# Editing a minibinder against phosphohistidine phosphatase SixA

Our target was the phosphohistidine phosphatase SixA from Bacillota.

Target sequence: MGKIVIFVRHTEAQLREGQTEDALRMLTEKGIQDAKKIARSIKPIVAEASLSILSSPLIRAEETAKIIAKKLDAEVILKDWIASGSLDQLQEAIIACKKDILIVVGHEPTLSQWIDSCCHVRVPMRKGTACALRFDADISEGAALSWYLDKNAVPWNE

Starting binder: SKKIKFIKIRDASGKELASIFINEDATEKEKKFAISLLEKHLEKGKLSEESKKQIKEAIKKLKKS

Co-folded model of the target and the binder:
Amino acid sequence: MGKIVIFVRHTEAQLREGQTEDALRMLTEKGIQDAKKIARSIKPIVAEASLSILSSPLIRAEETAKIIAKKLDAEVILKDWIASGSLDQLQEAIIACKKDILIVVGHEPTLSQWIDSCCHVRVPMRKGTACALRFDADISEGAALSWYLDKNAVPWNE
Amino acid sequence: SKKIKFIKIRDASGKELASIFINEDATEKEKKFAISLLEKHLEKGKLSEESKKQIKEAIKKLKKS
Repeated sequence: MGKIVIFVRHTEAQLREGQTEDALRMLTEKGIQDAKKIARSIKPIVAEASLSILSSPLIRAEETAKIIAKKLDAEVILKDWIASGSLDQLQEAIIACKKDILIVVGHEPTLSQWIDSCCHVRVPMRKGTACALRFDADISEGAALSWYLDKNAVPWNE
Repeated sequence: SKKIKFIKIRDASGKELASIFINEDATEKEKKFAISLLEKHLEKGKLSEESKKQIKEAIKKLKKS
């Protein structure tokens, strides 16, 4: 039985100005609304599945992850290696995950590099997008790209 | 590395409304959800003719897979 990994790029964050620490940049109001749209878009896909949510500890990623987790009724676990971009630790997390679905909230260019490494497809991850990879039972065999959704994939009229 | 072809949904003025990709090998749940999204785009907006064509073609392929 394979595993599904959903990569999410954090949504719009405040610009870095002056001496503001990059790690402390918070989501804009638009970024908050976009994270809610991502959560709504993926909820029907992940419904009825067990899931875990891992996030970079950078505030913009953590805030995105927490908005998604609230909609999906899940908890967020912070992992430094998502910010540092360790493929080895990603692979270890996928192997160790006992849930049906692993959601990973992170940053460019790391997410695109991981996707390319796992399935040999270039997917430019825009802010507020989600991309799913399906891994076979043998994680070392790589993955297949299953789907990609931006925050507007669900056409909202309410 | 290969590049994928997104379904880029545009309105009649050419403004991009959404970008979607779904592999024909996706699960039945994922394909059913994607078909529902694409059908809603056809119903809701004034889409470009190219987007209507892309969406209809994508739905046909997903139903066959």

Every structure and binding outcome here came from prediction, not measurement.

## The N-terminal loop and the pairing strand

We began with Ser1His+Lys29Asp. The binder's Ser1 touched target Asp116 and Arg122, while its helical Lys29 hydrogen-bonded to the target backbone at Ile45 and Ala47. Predicted affinity decreased sharply. His1 added packing, but Asp29 made no steady contact, and binder Lys2 lost a backbone bond. Aspartate probably could not replace lysine's reach or hydrogen-bond donation.

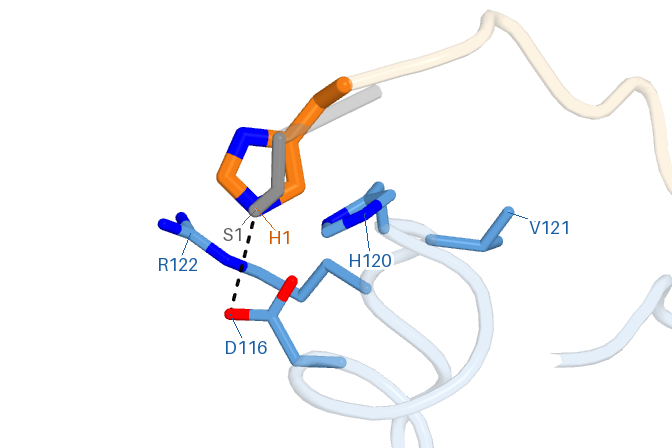
Ser1His near Asp116, His120 and Arg122, with the old side chain gray, the new one orange and target residues blue. Here and below, any dashes link polar atoms that lie close in one sampled model; the text follows the consensus of the predictions, so the two can differ.

Next came Phe21Met+Asp25Glu. Phe21, on the binder's second strand, lay against target Leu145 and Trp147; loop residue Asp25 had no steady partner. The predicted effect was negative. Met21 kept those contacts and Glu25's backbone bonded to target Arg134, so no lost contact explained it, though an aromatic ring may have fitted better.

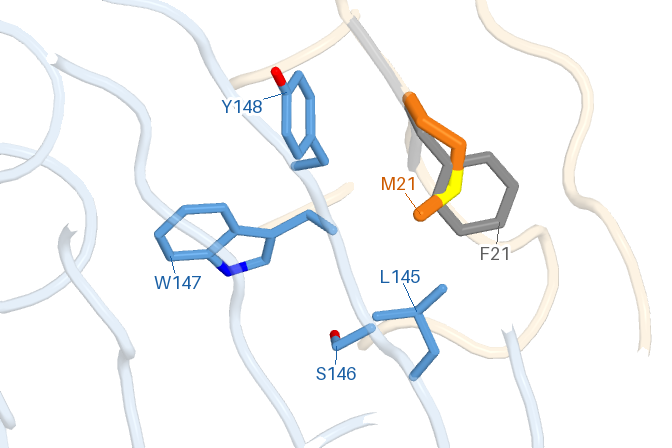
Phe21Met beside target Leu145, Trp147 and Tyr148.

In Ser19Thr+Lys44Arg, the strand serine had paired with target Asp150, and the helical lysine had touched target Pro155 and Trp156. Predicted affinity increased, and both edits were carried forward. Thr19 kept the pairing, packed against target Tyr148 and hydrogen-bonded to target Arg126; Arg44 retained only the proline contact. Threonine's extra methyl and strand preference plausibly helped, but neither edit was tested alone.

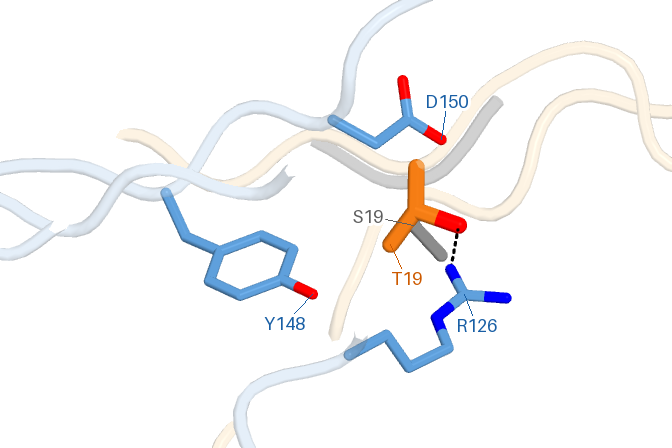
Ser19Thr among target Arg126, Tyr148 and Asp150.

Ile20Gln+Arg44Ala replaced a strand isoleucine resting on target Leu149 and Ala153, and the arginine on target Pro155. This was a poorer predicted binder than the best design so far. Ala44 still touched the proline, but Gln20 traded packing for a hydrogen bond, and binder Thr19 lost its backbone pairing. A polar amide probably suited this hydrophobic patch less well.

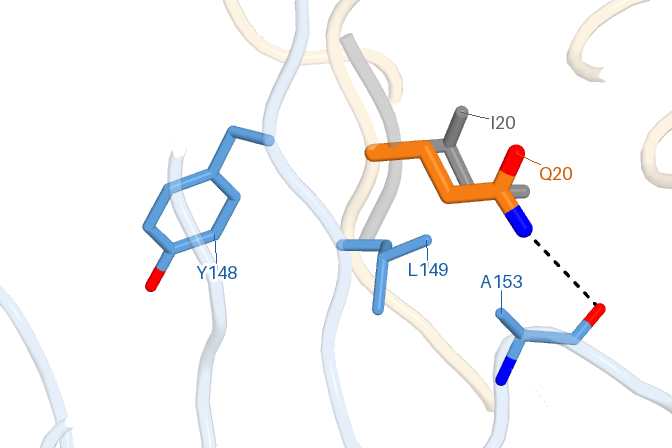
Ile20Gln with target Tyr148, Leu149 and Ala153.

Phe6Ile changed a loop residue that leaned on target Tyr148. It was predicted to be deleterious. Ile6 kept that partner and added target Pro124, so contacts alone did not explain the decline. Perhaps a short, branched side chain covered the tyrosine less well.

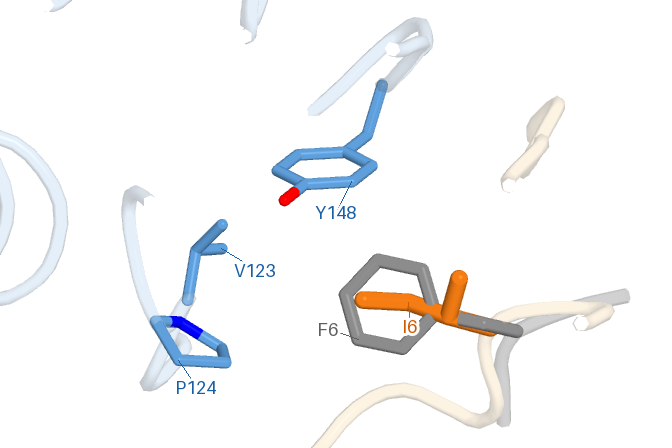
Phe6Ile near target Val123, Pro124 and Tyr148.

## The helix and the loops

Thr27Ser trimmed a loop residue that only grazed target Arg134. Predicted affinity was essentially unchanged, and threonine stayed. Serine made the same marginal contact, suggesting that the methyl contributed little.

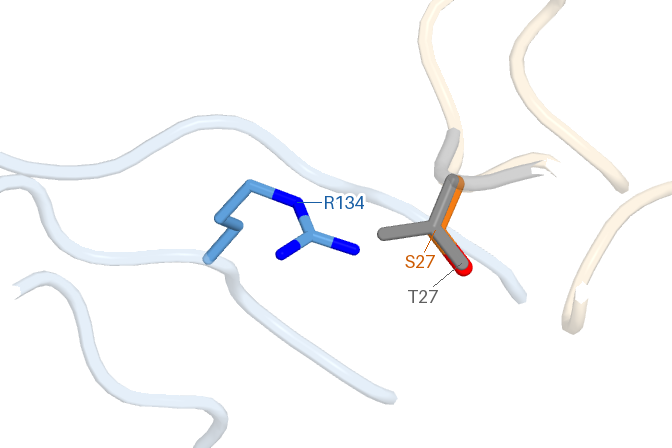
Thr27Ser beside target Arg134.

Phe33Tyr added a hydroxyl to a ring on the binder's helix that sat against target Pro44 and Ile45. The predicted effect was positive, making this the best design so far. Tyr33 preserved that packing, extended it to target Ser41 and hydrogen-bonded to that residue's backbone. The likely gain was a polar anchor that cost no hydrophobic contact.

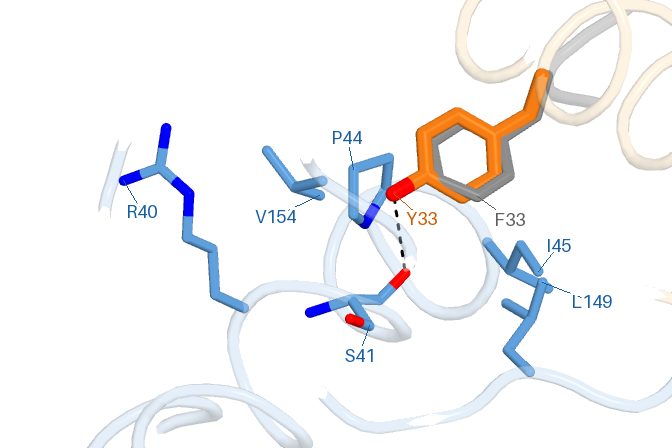
Phe33Tyr facing target Ser41, Pro44 and Ile45.

With Tyr33 in place, Phe6Ile again removed the ring lying on target Tyr148. The variant was inferior by the score. Ile6 once more touched both that tyrosine and target Pro124, so the extra neighbour apparently did not compensate for the altered shape.

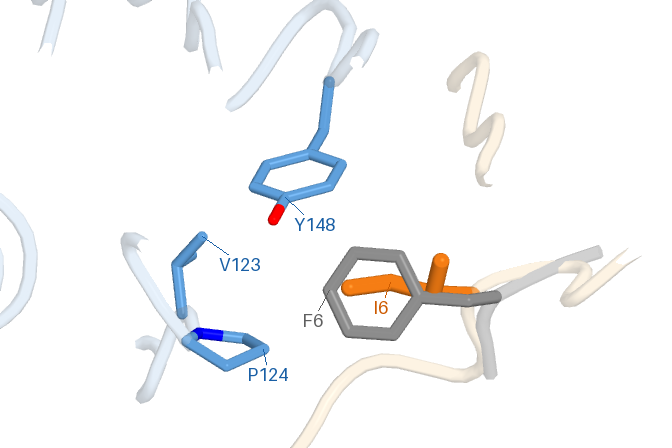
Phe6Ile with target Val123, Pro124 and Tyr148.

Asp25Glu, now alone, lengthened a loop residue with no steady target contact. It was predicted to be neutral and was not kept. Glu25 found no lasting partner either, which pointed to Phe21Met as the likelier cause of the earlier pair's decline.

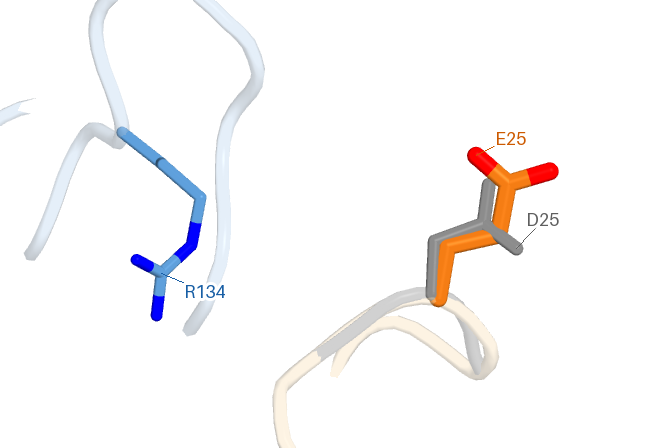
Asp25Glu near target Arg134.

## Along the target's C-terminal strand and nearby loops

Ala18His enlarged a strand residue tucked against target Asn152. Predicted affinity decreased steeply. His18 also reached target Asp150 and Ala153, but binder Thr19 lost its backbone pairing and binder Ile20 lost some packing. The added bulk probably pried the neighbouring stretch of strand away.

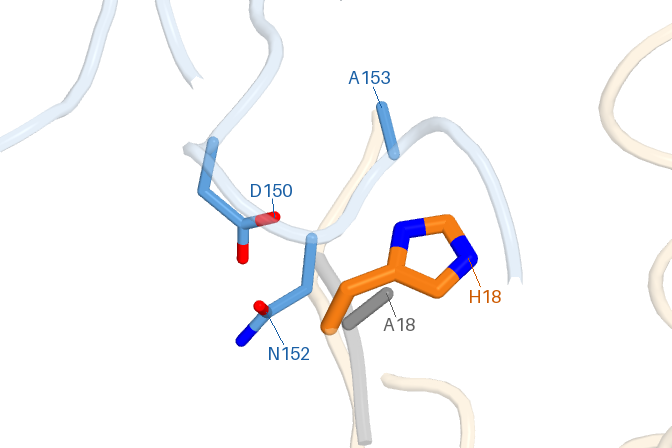
Ala18His among target Asp150, Asn152 and Ala153.

Lys3Leu+Phe6Ile altered two loop residues, the lysine without a steady partner and the phenylalanine on target Tyr148. The result was a poorer predicted binder. Leu3 picked up target Arg122 and Ile6 stayed on the tyrosine. Given its showing alone, Phe6Ile was the likely cause.

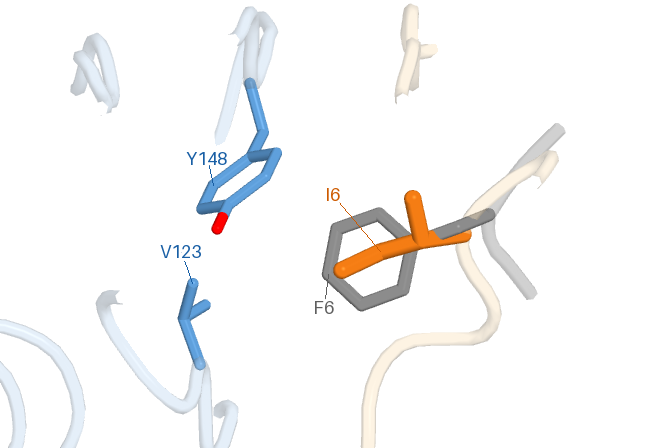
Phe6Ile beside target Val123 and Tyr148.

Ile22His+Glu30Asp changed a strand residue and a helix residue that both packed against target Trp147, with Glu30 also hydrogen-bonding to it. The pair was predicted to be strongly deleterious. His22 kept contact, but Asp30 only brushed the tryptophan, and binder Lys29 let go of target Ile45. The shorter acid, the more polar ring or both may have unseated the helix.

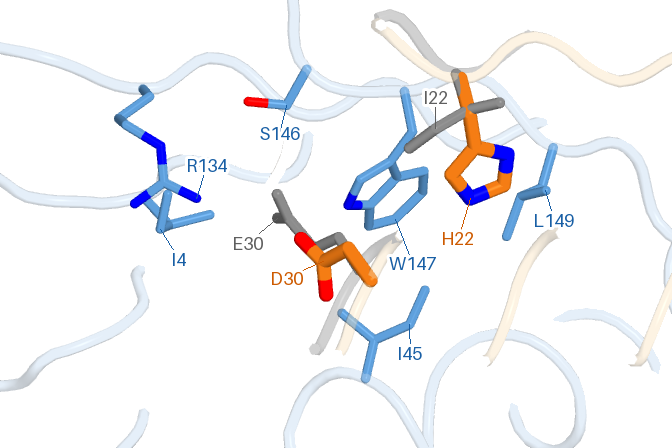
Ile22His+Glu30Asp around target Trp147, with target Ile45, Arg134 and Ser146.

Lys3Leu+Thr27Ser combined two peripheral loop positions, one without steady contact and one skimming target Arg134. Predicted affinity held about level, and neither edit was kept. Leu3 again met target Arg122, apparently to little benefit, while Ser27 remained marginal.

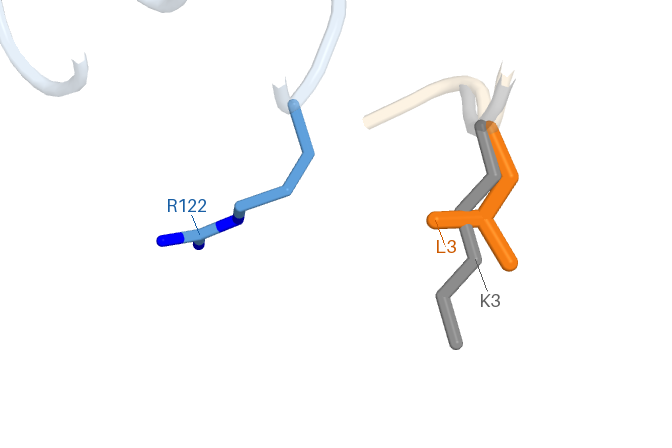
Lys3Leu next to target Arg122.

Phe6Met+Glu16Ile replaced the ring on target Tyr148 and a loop glutamate salt-bridged to target Arg126. The predicted effect was neutral, so the best design so far stood. Met6 maintained the packing, while Ile16 had no steady partner. Unless the edits offset each other, the salt bridge was dispensable, and flexible methionine substituted for phenylalanine better than isoleucine had.

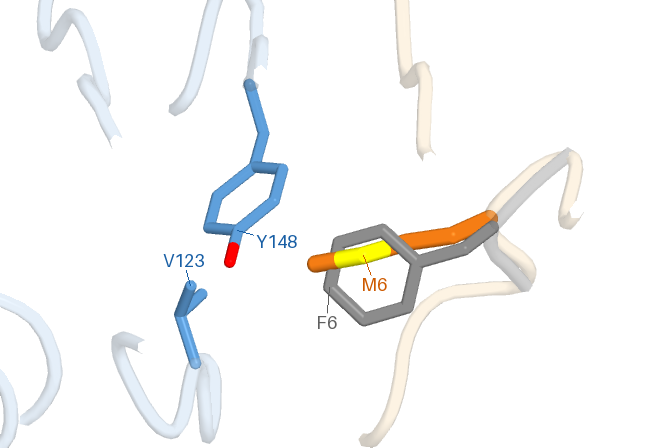
Phe6Met beside target Val123 and Tyr148.

## The helix face and the backbone pairing

Tyr33Met+His41Tyr edited the helix twice. Tyr33 had engaged target Ser41, Pro44 and Ile45; His41 had bonded to the backbone of target Ala153 and rested on target Pro155. The variant was far inferior by the score. Met33 kept only the isoleucine contact, and Tyr41 left the proline, shifting its hydrogen bond to target Asn152. Disturbing either anchor could have been responsible.

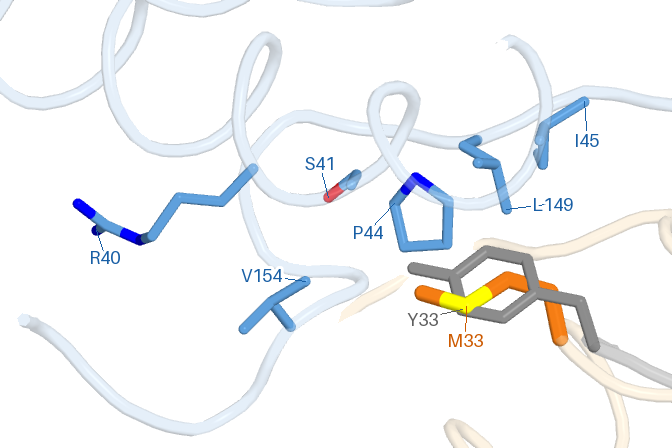
Tyr33Met facing target Ser41, Pro44 and Ile45.

Then came Lys2Leu+Asn23Leu, both in loops. Lys2 had paired backbone to backbone with target His120 and Arg122, and Asn23 had hydrogen-bonded to target Leu145 and Ser146. Predicted affinity decreased greatly. The leucines packed against target Val121 and Leu145 respectively, but of those hydrogen bonds only the one to Ser146 survived. Nonpolar contact apparently could not repay the loss.

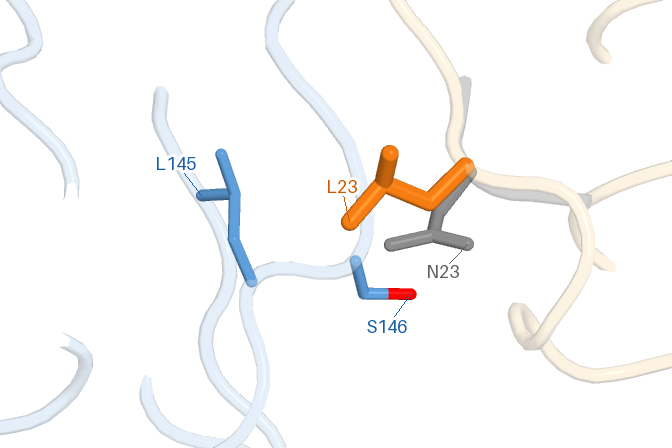
Asn23Leu with target Leu145 and Ser146.

Ile20Tyr+Glu30Gly enlarged the strand residue on target Leu149 and Ala153, and removed the helix side chain that held target Trp147. The predicted effect was severely negative. The binder could not be placed reliably, leaving no contacts to interpret. Crowding by tyrosine and a helix loosened by glycine were both plausible.

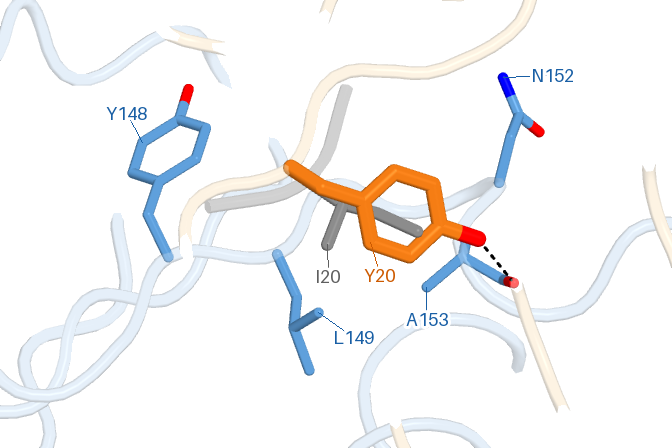
Ile20Tyr with target Tyr148, Leu149, Asn152 and Ala153.

Thr27Ser returned by itself, at the loop position just within reach of target Arg134. It was predicted to be neutral and was left out. Serine scarcely met the arginine, consistent with a site on the rim of the interface.

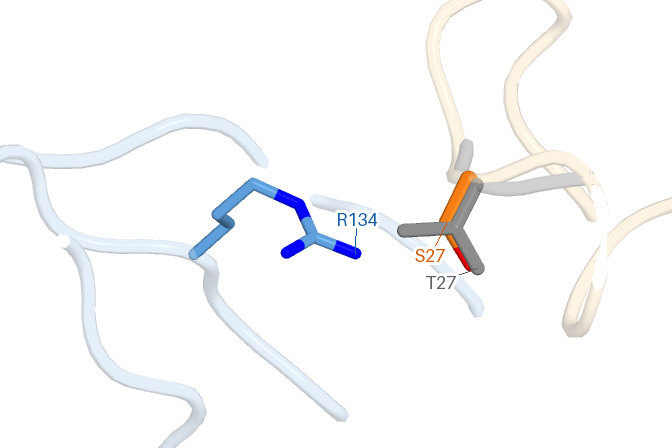
Thr27Ser near target Arg134.

Asn23Ser shortened the loop residue bonded to target Leu145 and Ser146. Predicted affinity barely moved, and asparagine stayed. Ser23 lost the first bond but kept both pairing and packing with the target serine. Losing that bond therefore seemed insufficient to explain Lys2Leu+Asn23Leu, leaving leucine's bulk or the change at position 2 as likelier causes.

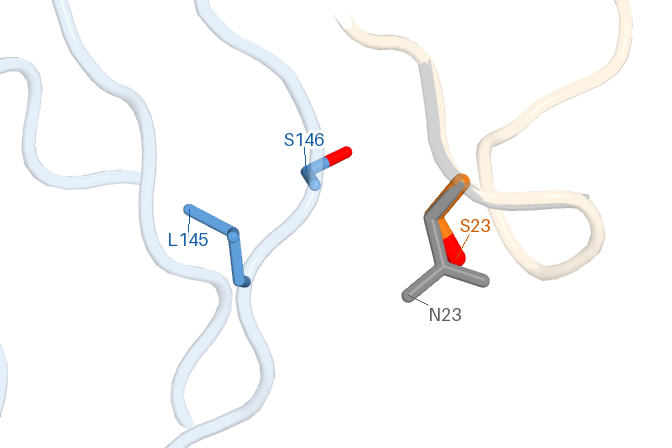
Asn23Ser beside target Leu145 and Ser146.

## The whole interface

The best design overall carried Ser19Thr+Phe33Tyr+Lys44Arg. It was a far better predicted binder than the start, with a confidently modelled interface.

Final binder: SKKIKFIKIRDASGKELATIFINEDATEKEKKYAISLLEKHLERGKLSEESKKQIKEAIKKLKKS

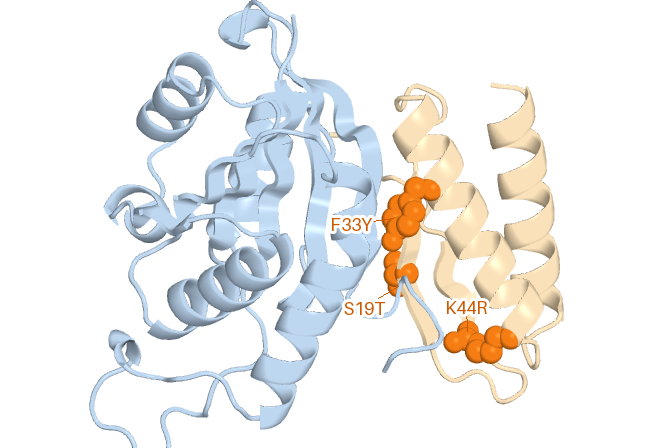
The whole final complex, with the target pale blue, the binder pale orange and side chains that differ from the start as orange spheres.

So what did SixA want? The predictions favored a binder whose backbone, at positions 19, 21 and 23, paired with target Asp150, Tyr148 and Ser146. Along that stretch they favored a small residue at 18 and hydrophobic Ile20, Phe21 and Ile22, with asparagine or serine at 23. Threonine at 19 was favored in combination with arginine at 44.

On the binder's helix, the clearest preference was for tyrosine at 33, which joined ring packing to a hydrogen bond with the target backbone. Paired edits also suggested keeping the long polar side chains of Lys29 and Glu30, along with His41. In the N-terminal loop, the predictions favored intact backbone pairing at position 2 and phenylalanine, or possibly methionine, at 6.

They argued against bulk at 18, isoleucine at 6 and, less certainly, polar or oversized residues in the strand's hydrophobic stretch. The edits tried at binder positions 3, 16, 25 and 27 appeared to matter little. Above all, new side-chain contacts did not raise predicted affinity when they came at the cost of backbone pairing.